The target is a dinitrogenase iron-molybdenum cofactor biosynthesis domain-containing protein from Thermoanaerobacteraceae, and the binder is a 117-residue nanobody. However plausible they look, all structures and binding effects here are computed, not measured.

Target sequence: MVKVAVGSNDKVHLSDKHFGMSKFFIIFEVDENSNFKKVEERENPYGDGKHRHAETEEIMEVLKDCDVLIGKSMGKESQRRIKEEWNKTPIVAKEVEMVEEAMKFYCEKYL

Starting design: DVQLVESGGGVVQPGGSLRLSCVASGYTSGINTYGWYRQAPGKEREKVAHIISSGSTGYADSAKGRFTISRDESKNTVYLQMNSLRPEDTAAYYCRAVDIQRQEIYWGQGTLVTVSS

Modelled complex:
């Protein structure tokens, strides 16, 4: 089972700001057949969608149970640390607008 | 650049077993997902199984309960253990690797599996 977190400010669209600024992380489980379902709409205590954003360590605290992190924007150093230090997969999906589109893209292209 | 070399294919009777191997070389530290796909004559290539860097796995319905994907990181090798083989499993089997950050998908040359009585 793969757990995926998608950054969002309205629970429908990907946040157009840095992943760590997201008000919410929408959590999906991907089953053995590569089908996904939403399992949680998790609040980000470190981001307000506007000015504040979580540092990499704070993201890992909030999302330690997730394998994959999807957003429209993430810093290169944060991406490196997420992959190398926490063994998680950061994905920058600049061209995707909807949370569910991001999940379809991941399951179809990268699984 | 990543190269994938499959082995372990062959001819086996129905109900038999085979283990396929895929050895990865080159820039493998960036690989996020390994997978096995197959293509039978006259059919489109289809997913069989995947394993991601965290160790989580997934299977097509046709493979569930009979096939197992696994990885030996020390050998840069991905395996597909195929049990209870059926004639409809006859296909060329391909290893696939994905580097998400580089947006690269790599394929092996394939290994042929024939299940016949």
């Amino acid at each position: 089972m793969v757990k995926v977190a998608v950054g969002s400010n309205d629970k429908v669209h990907l946040s157009d700001k840095h992943f760590g600024m997201s008000k919410f992380f929408i959590i999906f489980e991907v089953d053995e057949n590569s089908n996904f379902k939403k399992v949680e709409e998790r609040e980000n205590p470190y981001g307000d969608g506007k000015h504040r954003h979580a540092e990499t360590e704070e993201i890992m605290e909030v999302l330690k149970d997730c394998d994959v992190l999807i957003g429209k924007s993430m810093g290169k150093e944060s991406q490196r640390r997420i992959k190398e230090e926490w063994n998680k997969t950061p994905i920058v999906a600049k061209e995707v607008e909807m949370v569910e589109e991001a999940m379809k893209f991941y399951c179809e292209k990268y699984l | 650049d990543v190269q994938l070399v499959e082995s372990g294919g062959g001819v086996v009777q129905p109900g038999g077993s085979l283990r396929l191997s895929c050895v990865a070389s080159g820039y493998t530290s960036g690989i996020n997902t390994y997978g096995w796909y197959r293509q039978a004559p006259g059919k489109e290539r289809e997913k069989v199984a995947h394993i991601i860097s965290s160790g989580s796995t997934g299977y097509a319905d046709s493979a569930k309960g009979r096939f197992t994907i696994s990885r030996d990181e020390s050998k840069n090798t991905v395996y597909l253990q195929m049990n209870s083989l059926r004639p409809e499993d006859t296909a060329a089997y391909y290893c696939r690797a994905v580097d998400i950050q580089r947006q690269e998908i790599y394929w092996g040359q394939g290994t042929l599996v024939t299940v016949s009585s």

Numbering runs sequentially along each chain and follows no antibody scheme. The binder gathers around the target's C-terminal end. Its T33, K47 and H50 lie against target L111, while its T33, Y37, K47 and R96 hydrogen-bond to backbone in the target stretch from K109 to L111. In CDR3, V98 and I100 rest on target Y110, and I100 also meets target I91.

In CDR2, I52 sits against target V2, S56 hydrogen-bonds to the backbone of target M1, and Y59 pairs backbones with target E32. The framework adds hydrogen bonds from K47 to target S34 and from D61 and K64 to target N33. This is the initial working design, the best so far, against which each step's binder swaps are judged.

## Step 1: I31R and G58S

Applied to this binder, I31R and G58S together are predicted to be strongly detrimental to binding. Beforehand, I31 in CDR1 only grazes target K83, and G58 in CDR2 grazes target E32. The variant cannot be placed reliably. Arginine may repel the lysine, or serine may crowd a spot suited to glycine, but the effects cannot be separated. Neither swap is kept.

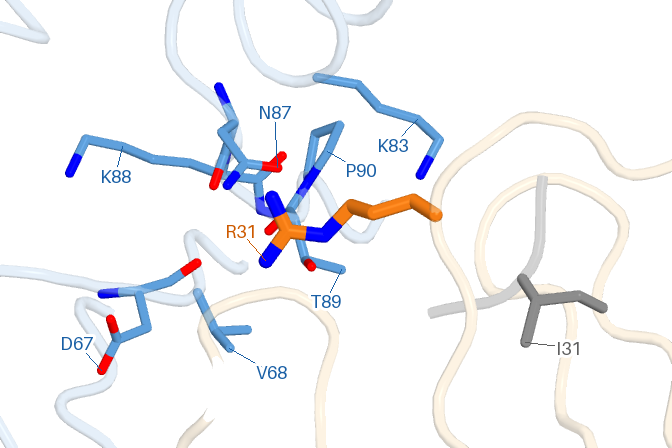
I31R overlaid on the earlier pose near target K83, T89 and P90, with the old side chain gray, the new one orange and target residues blue. In every panel, a dashed line is a polar contact in that particular model; a bond that most other predictions lack is treated as absent in the text.

## Step 2: I31Y and S56D

The predicted grip of the I31Y and S56D variant loosens. Binder S56 starts with a hydrogen bond to the backbone of target M1, and no dependable pose emerges after the swaps. Aspartate cannot donate a hydrogen bond as serine can, and tyrosine adds bulk near target K83, so either could be responsible. Both are dropped.

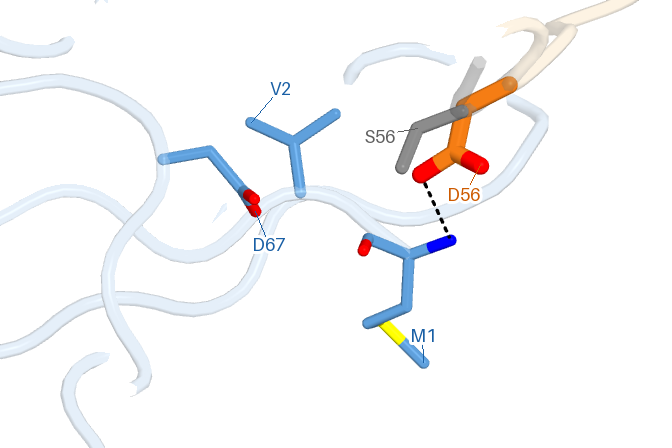
S56D with target M1, V2 and D67.

## Step 3: R96L

The R96L change seems to hurt badly in the prediction. R96 in CDR3 hydrogen-bonds to the backbone of target K109 and L111, which a leucine side chain cannot do. The variant has no convincing pose, suggesting that this polar hold on the target's tail helps seat the binder. R96 stays.

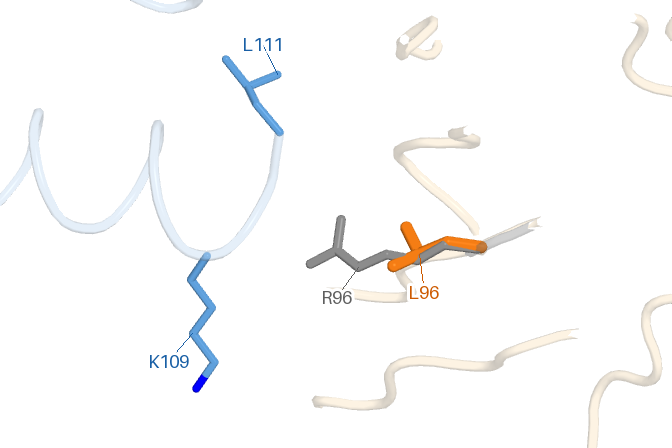
R96L overlaid on the earlier pose, with target K109 and L111.

## Step 4: G58E

G58E is predicted to be highly detrimental to binding. Binder G58 lies at the edge of contact with target E32, and with glutamate there the binder's placement becomes uncertain. Crowding and repulsion between the acids are both plausible causes. The glycine is retained.

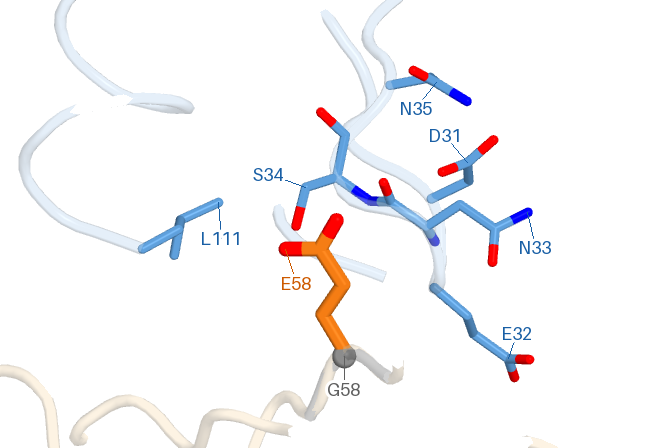
G58E overlaid on the earlier pose, with target D31 through N35 and L111.

## Step 5: S54D

The modelled grip of the S54D variant loosens sharply. S54 in CDR2 lightly brushes target D67, so the swap would put one carboxylate beside another. No trustworthy pose is available to inspect, but charge repulsion is the likely explanation. The working design is unchanged.

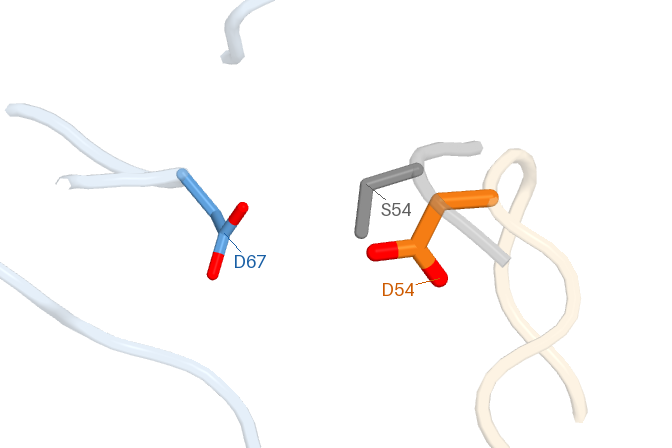
S54D with target D67.

## Step 6: I31E

The I31E change seems to hurt predicted binding. Binder I31 just reaches target K83, and a glutamate might in principle pair with that lysine, yet the variant finds no clear pose. Isoleucine may help shape CDR1, which would fit the setbacks involving arginine and tyrosine too, though the contacts do not settle this. I31 stays.

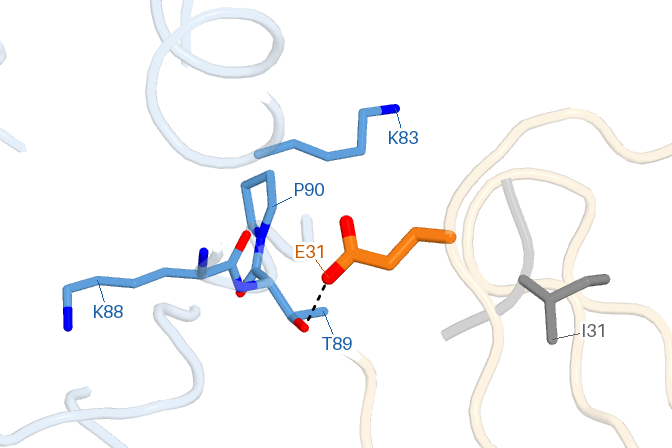
I31E with target K83, K88, T89 and P90.

## Step 7: S54N

Applied to this binder, S54N is predicted to be beneficial. Asparagine, like serine, makes only marginal contact with target D67 in this model, so the contacts do not explain the gain. A neutral amide able to donate hydrogen bonds plausibly suits an acidic neighbour, where the similarly sized aspartate does not. S54N enters the working design.

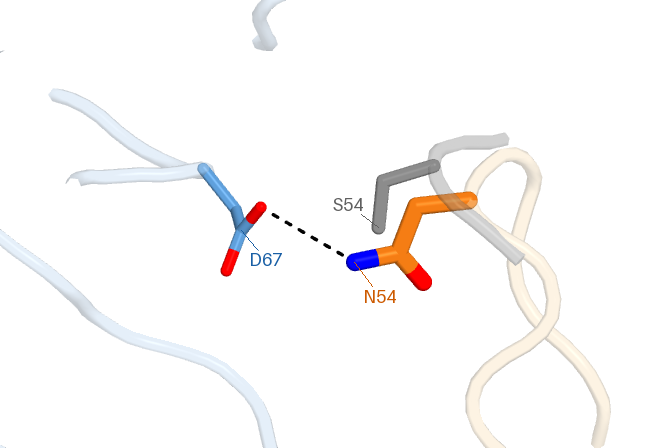
S54N with target D67.

## Step 8: I100F and Q101K

The computed grip of the I100F and Q101K variant loosens greatly. In CDR3, I100 nestles against target I91 and Y110, while Q101 skims target K83 and P90. The variant cannot be positioned with confidence. A rigid phenyl ring may fit the isoleucine's space poorly, or the new lysine may repel target K83. Neither swap is isolated, and neither is carried forward.

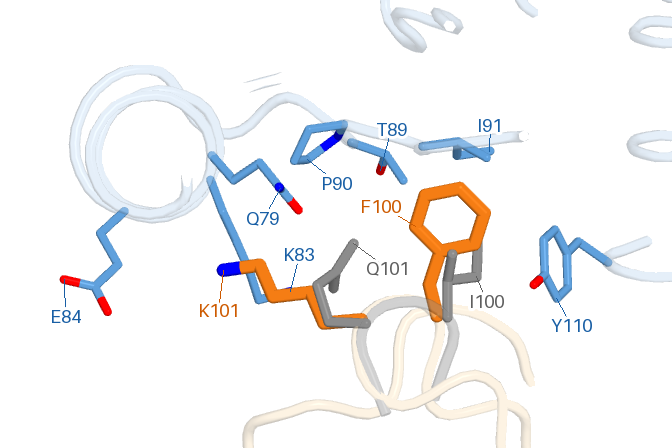
I100F and Q101K overlaid on the earlier pose, with target residues including K83, P90, I91 and Y110.

## Step 9: Q101M

The Q101M change seems to help in the model. Where glutamine only skims target K83 and P90, methionine settles against target Q79 and K83. Both of these helix residues carry hydrocarbon stretches beneath their polar tips, which probably make a good resting place for a flexible, nonpolar side chain. Q101M joins the working design.

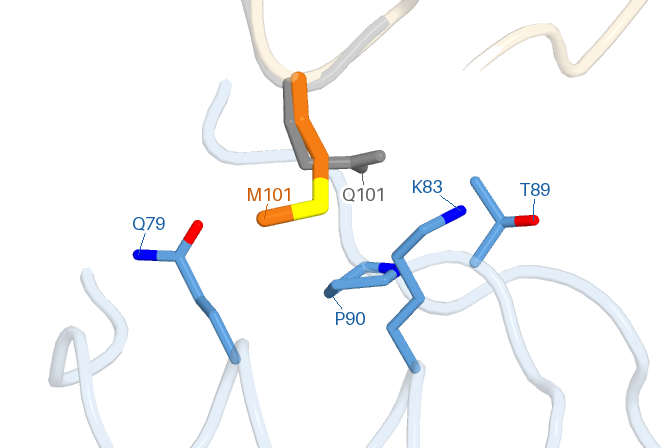
Q101M with target Q79, K83, T89 and P90.

## Step 10: R96G and M101E

Together, R96G and M101E are predicted to be severely detrimental to binding. Glycine removes the side chain that bonds to the backbone of target K109 and L111, and glutamate replaces the methionine lying against target Q79 and K83. No reliable pose remains. Given step 3, losing the arginine could be enough, so the glutamate's share is unknown. Both swaps are discarded.

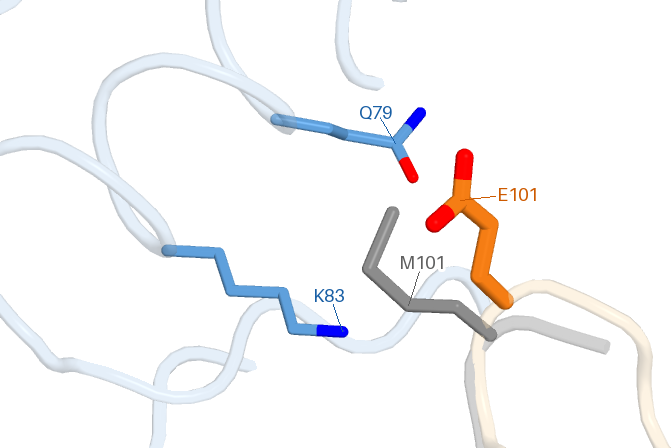
M101E with target Q79 and K83.

## Step 11: N32D

The predicted grip of the N32D variant tightens. N32 in CDR1 hardly engages target K83 and T89, whereas aspartate forms a salt bridge with the lysine and a hydrogen bond to the threonine. The backbone of binder G30 also gains a hydrogen bond to target K83. Set beside I31E, this suggests that an acid needs precise placement to profit from that lysine. N32D is kept.

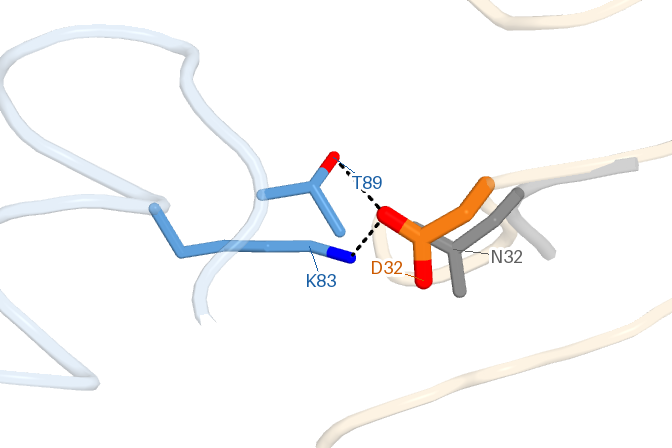
N32D with target K83 and T89.

## Step 12: S29R

The S29R change seems to do next to nothing to predicted binding. Serine and arginine at this CDR1 position both make only glancing contact with target K83. The side chain is probably too peripheral for its charge to matter much. The working design keeps S29.

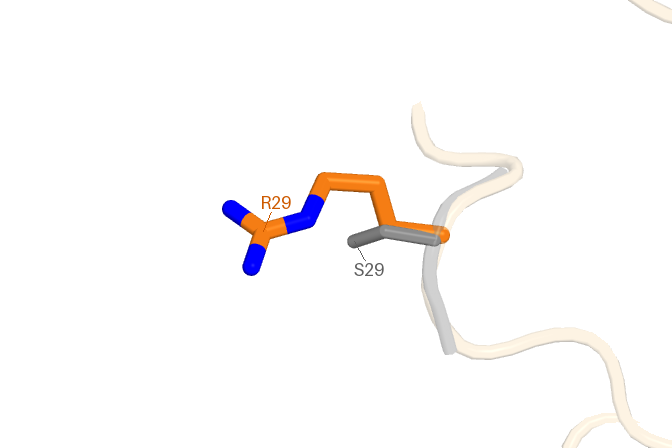
S29R, with no target residue near enough to be drawn.

## Step 13: Y59R

Applied to the working design, Y59R is predicted to be about neutral for binding. The backbone pairing with target E32 survives, and arginine adds a salt bridge to the same residue, but binder K64 loses its hydrogen bond to target N33. The gain and loss may offset each other. Y59 stays.

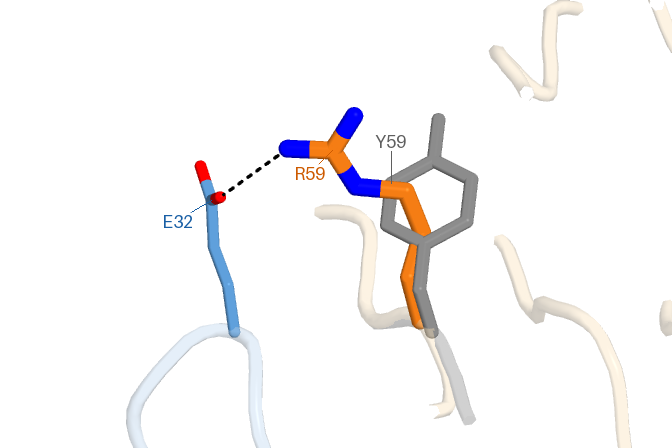
Y59R with target E32.

## Step 14: S56N

The modelled grip of the S56N variant neither tightens nor loosens appreciably. Asparagine preserves serine's hydrogen bond to the backbone of target M1 and also leans on target V2. Either small, neutral polar side chain appears to serve, with no evident reward for the extra contact. The swap is not adopted.

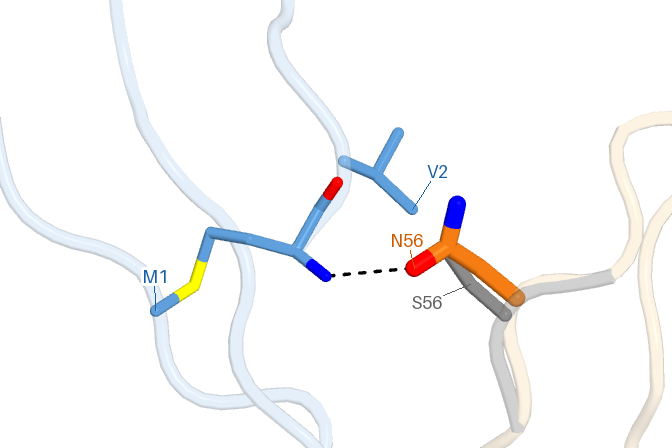
S56N with target M1 and V2.

## Step 15: N54D

The N54D change seems to hurt predicted binding a great deal. In the current working design, N54 hydrogen-bonds to target D67, and aspartate replaces that bond with a close approach of like charges. The binder also loses the hydrogen bonds from G30 to target K83 and from S56 to target M1, along with I52's packing against target V2. The two side chains have nearly the same shape, so repulsion is the likely cause, as in step 5. N54 stays.

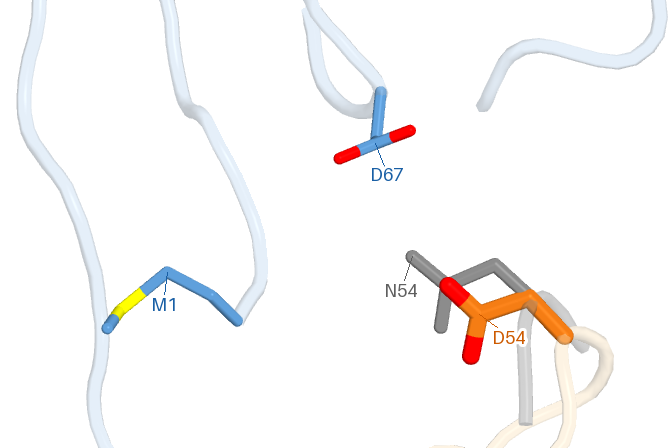
N54D with target M1 and D67.

## Step 16: T33V and I52T

Applied together, T33V and I52T are predicted to be beneficial for binding. In CDR1, V33 stays against target L111 but gives up threonine's hydrogen bond and packing with target Y110. In CDR2, the smaller T52 only brushes target V2 and L111, where isoleucine sits firmly on V2.

Elsewhere, binder D32 gains packing against target T89, and binder R96 trades its bond to the backbone of target L111 for one to Y110. Nonpolar valine may suit the neighbouring leucine, or the interface may settle more comfortably, but neither swap can be credited alone. Both are carried forward.

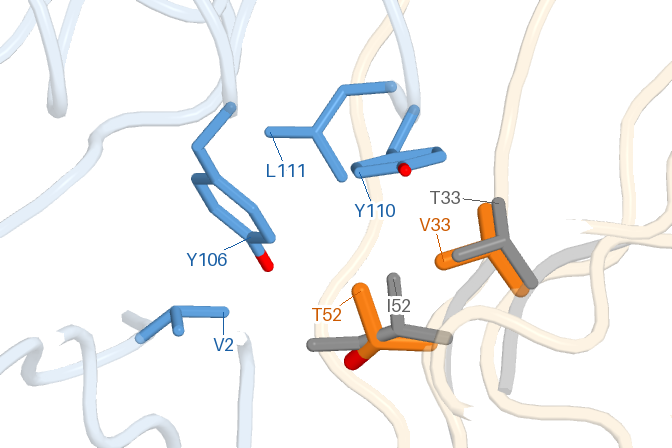
T33V and I52T with target V2, Y106, Y110 and L111.

## The resulting design

The best design overall comes from step 16 and carries N32D, T33V, I52T, S54N and Q101M. It is predicted to bind far better than the start, and its interface is modelled with confidence.

Final design: DVQLVESGGGVVQPGGSLRLSCVASGYTSGIDVYGWYRQAPGKEREKVAHITSNGSTGYADSAKGRFTISRDESKNTVYLQMNSLRPEDTAAYYCRAVDIMRQEIYWGQGTLVTVSS

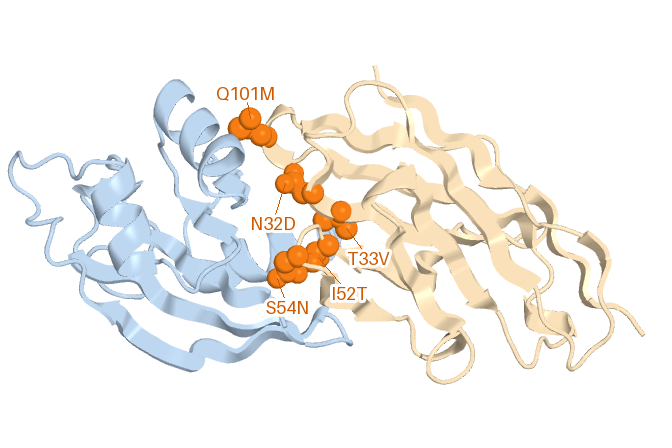
The whole final complex, with the target pale blue, the binder pale orange and the side chains that differ from the start as orange spheres.

## What this target wants

The predictions favor a binder that holds the target's C-terminal end with both polar and nonpolar contacts. Binder R96 and K47 hydrogen-bond to its backbone, V33 and H50 lie against target L111, and the aliphatic V98 and I100 cover target Y110, with I100 extending to target T89 and I91.

Around target K83, they favor an aspartate at binder position 32 and a flexible, nonpolar methionine at 101. In CDR2 they favor neutral polar side chains: asparagine at 54 facing target D67, and serine or asparagine at 56 facing target M1. Binder positions 29 and 59 accept arginine without a clear gain.

On the binder, the predictions argue against an acid at 31, 54 or 58, and against giving up R96. Larger residues at 31 and 100, serine at 58, aspartate at 56 and charges at 101 fare poorly too, but they appear only in paired swaps, so those warnings are less certain.